# Minibinder design against ribonuclease VapC20

The target is ribonuclease VapC20 from Planctomycetota.

Target sequence: MKCVFADTSYYIALVNPDDCAHDKAARWLLGQTGRVKTTEYVLLEVGNSLSKVIDKPAFARLIDRIGTDPATEVIPASLDLFDAGCRLHRKRLDKDWSLTDCISFVVMRREGLKEALTADKHFEQAGFTKLL

Starting binder: MLKELIEEVFEELEELRKDFPTAKILYEVFKEFRDEAEKDPELAFKYIKEIKEELLEVLDKEGMDVRWVQLGFLLRKAVFLFEEEKKKKKKK

Predicted starting complex, target first:
């Protein structure tokens, strides 16, 4: 089975029906049975984005579903990943890549992942295929 | 594990049927075969795939409410677990 990376914008799109990528994200979720990899840094970003009282139940439900999904691997935060992400971020001062994106690119390169569930053009700039 | 997963699918359909005619139809179909599906993994997998196909058609016609996403996670989990179980049986 193919494995893809899941970015912050995928999870935000899933929980927000007004997101322009909502239908694409939902179609991927329903239509694909492949494995997904993400990181605690991505989930931290998602959680921070869903910080208003009205949004907290949506994050709680999302994290429960991710935590019980055997097809999704959440790579833990680590000093190694943080340092590698910071090195990439510093190396590419010419790019608008967030630190979270840089960590995600490090993970994707290390794991040999080529496709990402993301609406973020930065993934294409880094040489990956956007699925949303 | 199978029984619990079927119950979760049923619960999500029960919530959705309050607001969505398509979910009401899916709920009634699933309710009719629920007891048999709990005892027969192949039958359960067949119905789960049928629900998934119907939900994709709902997306095409109506767009997707966030509550359908919860069912989507469960259907994906069910297909994954069923396929993993088949691999274990073949390796015996």
């Amino acid at each position: 089975m193919k494995c893809v990376f899941a970015d912050t914008s995928y999870y935000i799109a899933l929980v927000n029906p007004d997101d322009c990528a909502h239908d694409k994200a939902a179609r991927w979720l329903l239509g694909q049975t492949g494995r997904v990899k993400t990181t605690e840094y991505v989930l931290l970003e998602v959680g921070n984005s869903l910080s208003k009282v009205i949004d907290k139940p949506a994050f709680a439900r999302l994290i429960d579903r991710i935590g019980t999904d055997p097809a999704t691997e959440v790579i833990p935060a680590s000093l190694d990943l943080f340092d590698a992400g910071c090195r990439l971020h510093r190396k590419r001062l010419d790019k608008d890549w967030s630190l979270t994106d840089c960590i995600s690119f490090v993970v994707m390169r290390r794991e040999g992942l080529k496709e990402a569930l993301t609406a973020d053009k930065h993934f294409e700039q880094a040489g990956f295929t956007k699925l949303l | 594990m199978l029984k619990e997963l079927i119950e979760e699918v049923f619960e999500e359909l029960e919530e959705l049927r309050k607001d969505f005619p398509t979910a009401k139809i899916l709920y009634e179909v699933f309710k009719e075969f629920r007891d048999e599906a709990e005892k027969d993994p192949e039958l359960a997998f067949k119905y789960i795939k049928e629900i998934k196909e119907e939900l994709l058609e709902v997306l095409d016609k109506e767009g997707m409410d966030v509550r359908w996403v919860q069912l989507g996670f469960l259907l994906r989990k069910a297909v994954f677990l069923f396929e993993e179980e088949k691999k274990k049986k073949k390796k015996k």

All structures and effects on binding described here are computational predictions, not measurements.

## Trial 1: E83→R

With E83→R, the design ranks about level with the starting binder, which remains the parent sequence. The glutamate only grazes target M1 and T33, whereas arginine hydrogen-bonds to T33, including its backbone. Binder L59 meanwhile loses its packing on target A26 and R27, which may offset the gain.

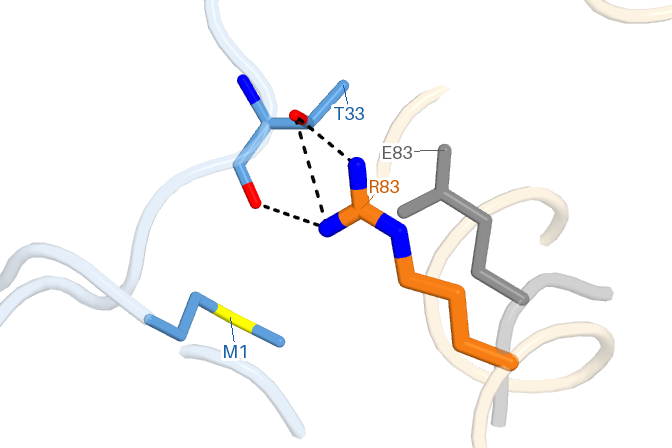
E83→R near target M1 and T33, with the old side chain in gray, the new one in orange and target residues in blue. These views use one predicted model apiece and draw its polar contacts as dashes; a bond that most other predictions lack is treated as absent in the text.

## Trial 2: F73→I

F73→I ranks worse and is dropped. The phenylalanine lies against target L14, L29, L62 and R65, a largely hydrophobic patch. The variant has no reliably predicted placement, so its contacts are unknown. Isoleucine is also hydrophobic, but being shorter and branched near the backbone, it may not reach far enough.

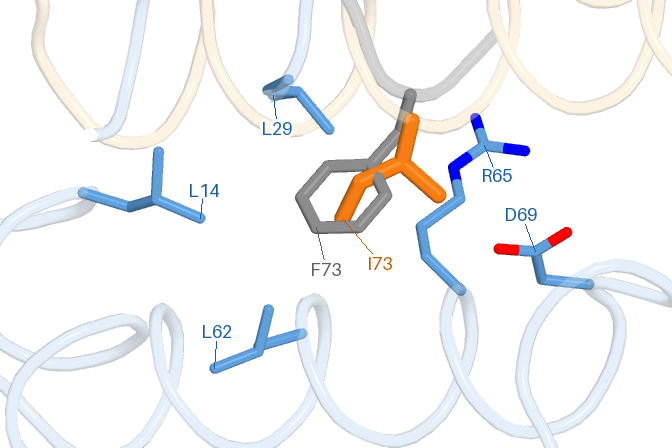
F73→I with target L14, L29, L62, R65 and D69.

## Trial 3: E12→Y and V69→M

Combining E12→Y and V69→M gives what is expected to be a weaker binder, so the parent sequence stays. There, binder E12 forms a salt bridge with target R65, and binder V69 touches target L14. The variant cannot be placed with confidence. Lost charge or crowding by methionine could each be responsible.

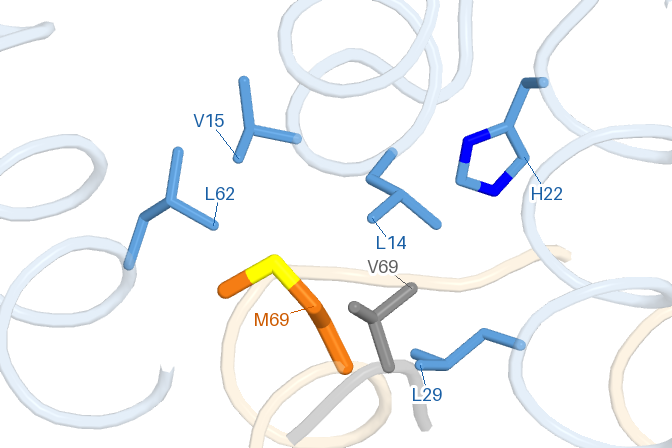
V69→M with target L14, V15, H22, L29 and L62.

## Trial 4: V69→I and F80→Y

V69→I with F80→Y leaves the ranking essentially unchanged, and neither is kept. Isoleucine extends the valine's contact with target L14 to A26 and L29. Tyrosine retains the ring's packing on target P70 and A71, adds M1, and hydrogen-bonds to R35 instead of resting against it. These conservative substitutions seem tolerated, but the extra contacts bring no clear benefit.

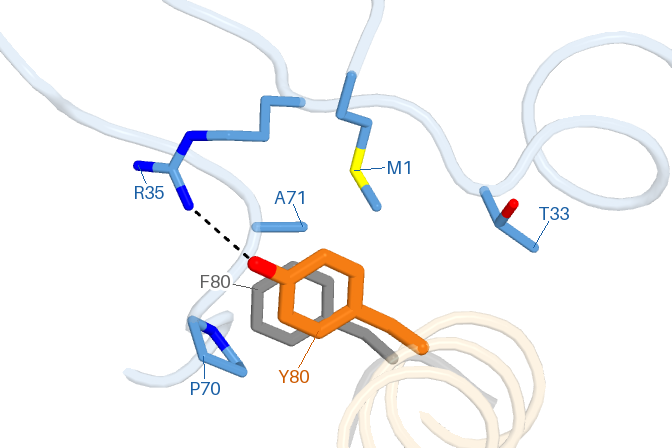
F80→Y with target M1, T33, R35, P70 and A71.

## Trial 5: L55→F and L74→A

The design carrying L55→F and L74→A ranks much like the parent sequence and is set aside. Binder L55 originally packs against target L30, and binder L74 against target R65; both replacements make only glancing contact. This suggests that neither leucine contact is essential.

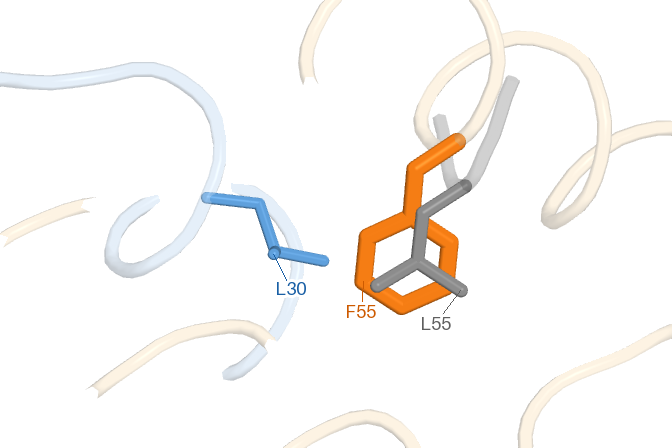
L55→F beside target L30.

## Trial 6: K52→R and Q70→F

K52→R plus Q70→F ranks better and becomes the parent sequence. Lysine simply leans on target L30. Arginine keeps that contact and hydrogen-bonds to the backbone of target L29, L30 and Q32, where a helix ends and carbonyls are likely to be free.

At binder position 70, glutamine touches target R61 and hydrogen-bonds to R65. Phenylalanine covers A58, R61 and L62, while its backbone bonds to R65. Both the helix capping and the wider nonpolar contact could help, but their contributions cannot be separated.

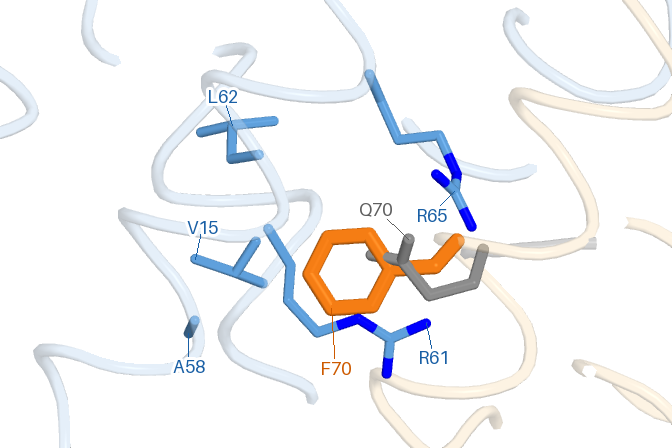
Q70→F with target V15, A58, R61, L62 and R65.

## Trial 7: F80→Q

A weaker binder is expected from F80→Q, which is not retained. Glutamine still reaches target P70 and A71 but loses the ring's packing on R35, and binder L55, L59 and F70 each lose a contact too. A broad aromatic face probably suits these target loop and strand residues better than a flexible amide.

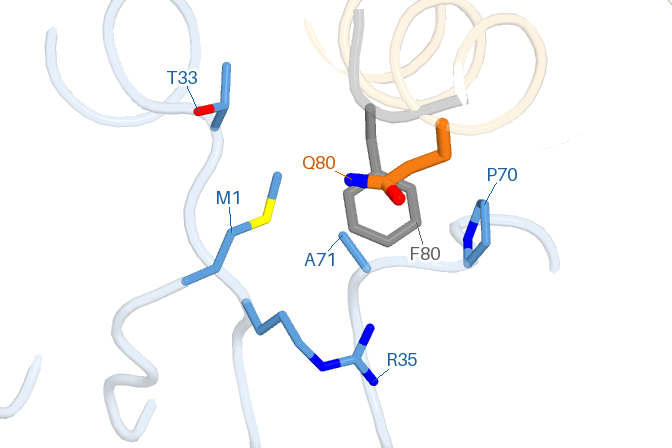
F80→Q with target M1, T33, R35, P70 and A71.

## Trial 8: T22→N and L59→Y

Together, T22→N and L59→Y rank worse, leaving the parent sequence in place. Binder position 22 makes no lasting target contact in either form. Binder L59 sits on target D23, A26 and R27, whereas tyrosine packs on A26 and L30 and hydrogen-bonds to H22. Binder F70 and R76 also lose contacts. The larger ring may shift the binder, though an effect of T22→N on its fold is possible.

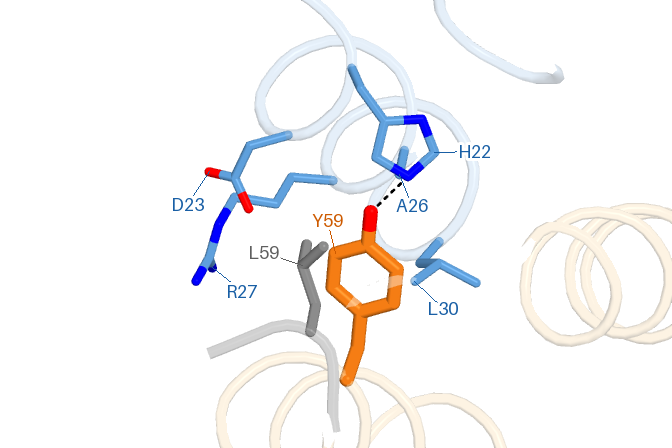
L59→Y with target H22, D23, A26, R27 and L30.

## Trial 9: E12→T

E12→T is expected to bind more weakly and is discarded. In the parent sequence, this first-helix glutamate forms salt bridges with target R61 and R65. Threonine, short and neutral, hardly reaches R65. The likely cost is leaving these arginines with less negative charge to pair with.

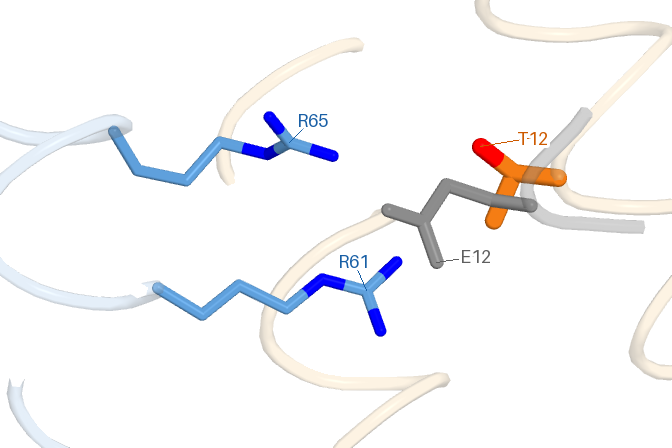
E12→T beside target R61 and R65.

## Trial 10: D60→G and F73→R

With D60→G and F73→R, the design ranks far worse and is rejected. No dependable bound structure emerges. Glycine removes the salt bridge to target R27 and can destabilize a helix. Arginine puts a positive charge where the ring meets target L14, L29, L62 and the already positive R65. Either could contribute.

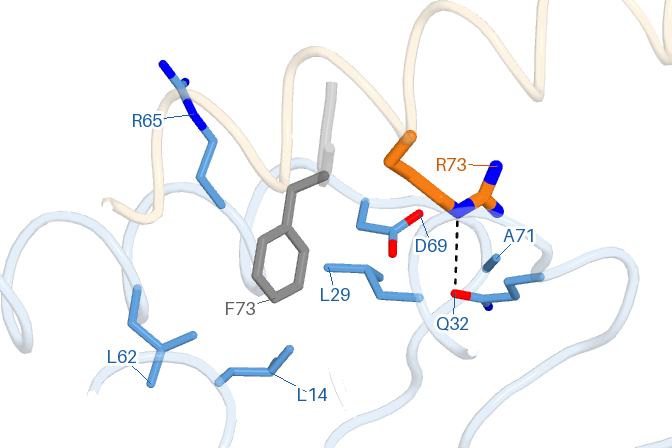
F73→R with target L14, L29, Q32, L62, R65, D69 and A71.

## Trial 11: K77→S

K77→S is expected to be a stronger binder and takes over as the parent sequence. Lysine hydrogen-bonds to the backbone of target T68, while serine bonds to target D69; both touch P70. A small polar side chain may fit this loop more comfortably. The gain comes even though binder E12 and F70 lose their polar links to target R65.

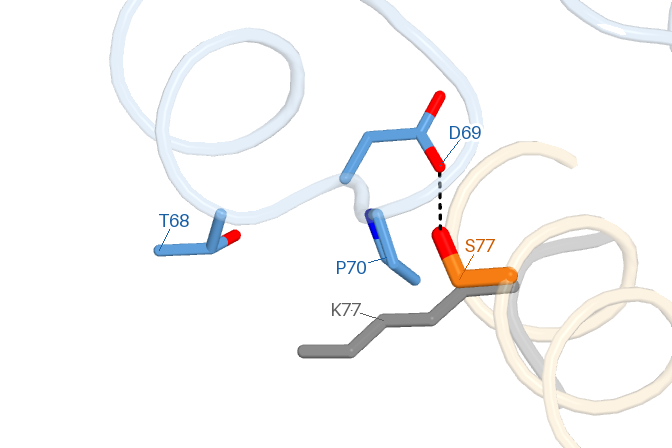
K77→S with target T68, D69 and P70.

## Trial 12: L56→M and D60→A

The pair L56→M and D60→A ranks worse and is not carried forward. Binder L56 packs on target R27 and L30, but methionine keeps only L30. Alanine gives up the aspartate's salt bridge to R27 and makes no stable contact. Both substitutions withdraw from R27, which plausibly explains the decline.

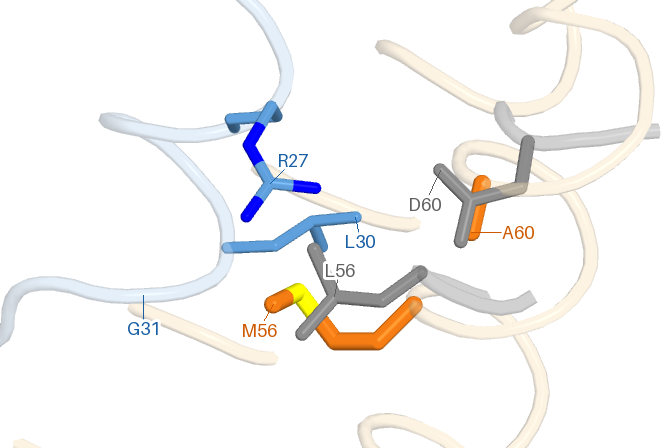
L56→M and D60→A with target R27, L30 and G31.

## Trial 13: K92→Q

K92→Q makes no appreciable difference to the ranking, and the parent sequence stands. Neither side chain at the binder's C-terminus holds a target contact, so little change is unsurprising.

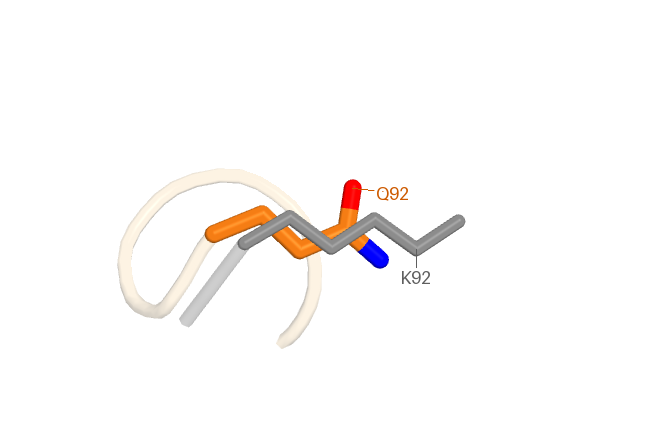
K92→Q, with no target residue close enough to be drawn.

## Trial 14: L56→Y and F80→H

L56→Y with F80→H is expected to be a much weaker binder, and both are dropped. Tyrosine trades the leucine's packing on target R27 for hydrogen bonds to the backbone of R27 and G31, and lies against L30 and G31. Binder F80 contacts target M1, R35, P70 and A71, but histidine retains only A71. Binder R76 and V79 also leave target T33. A smaller, more polar ring may loosen this end of the interface, although the tyrosine could share the blame.

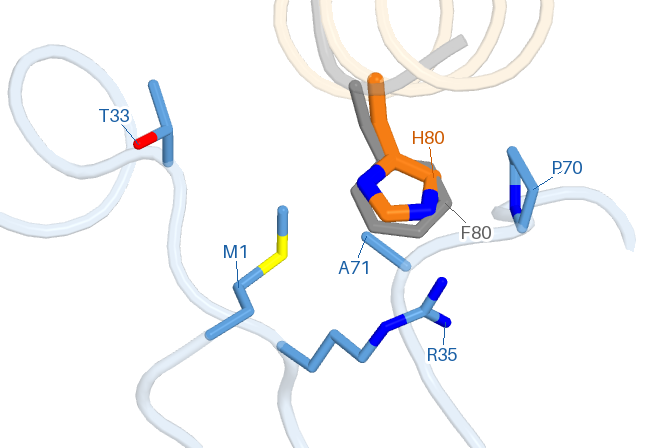
F80→H with target M1, T33, R35, P70 and A71.

## Trial 15: F73→W and S77→Y

Introducing F73→W and S77→Y makes the design rank far worse, so the parent sequence is kept. The predicted placement is too uncertain to assign contacts. Tryptophan may overfill the target's leucine patch, while tyrosine replaces the serine bonded to target D69. Enlarging side chains one helical turn apart could hold the helix off the target.

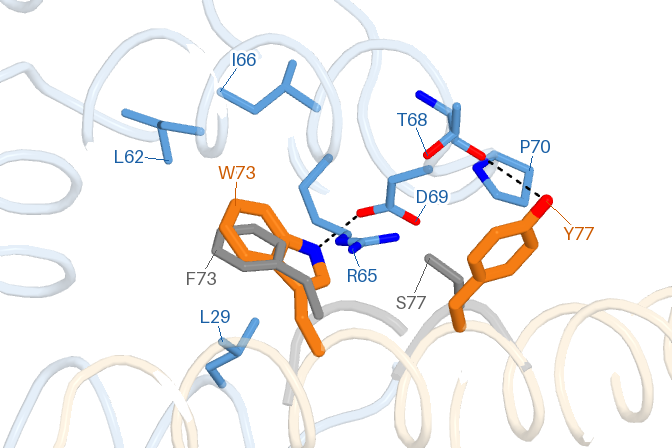
F73→W and S77→Y with target L29, L62, R65, I66, T68, D69 and P70.

## Trial 16: M64→L and F73→M

M64→L with F73→M ranks better, and both are kept. In the binder's loop, leucine preserves the backbone hydrogen bond to target H22 and packs on A26 instead of L30. Methionine at binder position 73 retains target L29, L62 and R65 but lets go of L14. Its flexible, unbranched chain may settle into the patch more easily than a ring. The contacts alone do not explain the gain or show which substitution provides it.

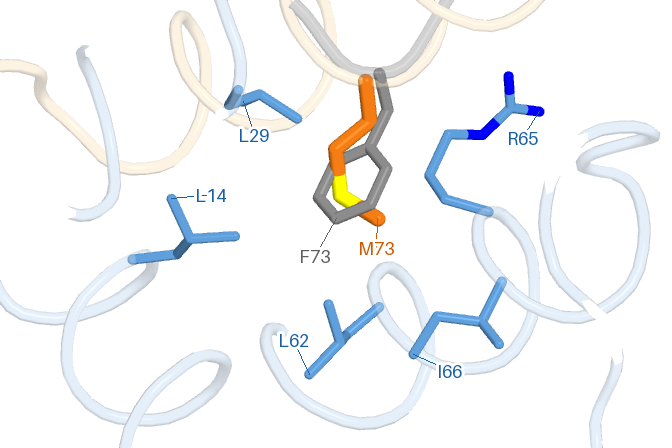
F73→M with target L14, L29, L62, R65 and I66.

## The final design

The best design carries K52→R, M64→L, Q70→F, F73→M and K77→S. It ranks far better than the starting binder, and its interface is predicted with confidence.

Final sequence: MLKELIEEVFEELEELRKDFPTAKILYEVFKEFRDEAEKDPELAFKYIKEIREELLEVLDKEGLDVRWVFLGMLLRSAVFLFEEEKKKKKKK

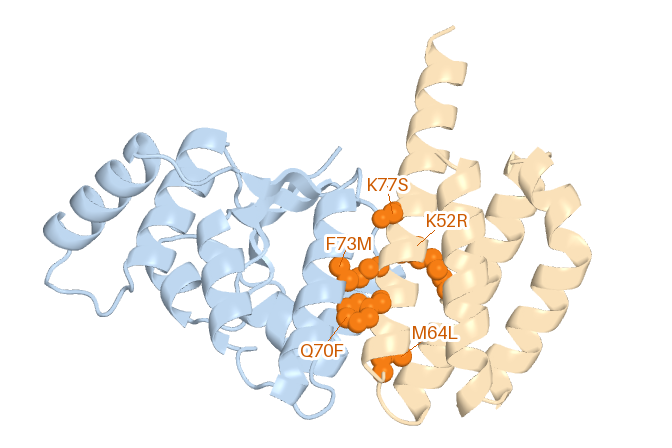
The final complex, with the target in pale blue, the binder in pale orange and side chains that differ from the start as orange spheres.

## What the target wants from a binder

The predictions favor a hydrophobic center on the binder's fourth helix: phenylalanine at 70 over target A58, R61 and L62, and methionine or phenylalanine at 73 against target L29 and L62. Further along, they favor serine at 77 beside target D69 and P70, and phenylalanine at 80 over target R35, P70 and A71, where tyrosine also appears tolerated.

On the binder's third helix, the favored design has leucines at 56 and 59 covering target A26, R27 and L30, with another at 64 in the following loop. Binder arginines at 52 and 76 bond to the target backbone from L29 to G34. Acidic residues meet the target's arginines, notably binder E12 with R61 and binder D60 with R27.

The clearest things to avoid, each tested alone, are isoleucine at 73, glutamine at 80 and threonine at 12. Paired substitutions also argue, less directly, against arginine or tryptophan at 73, histidine at 80, tyrosine at 56, 59 or 77, and removing the acid at 60.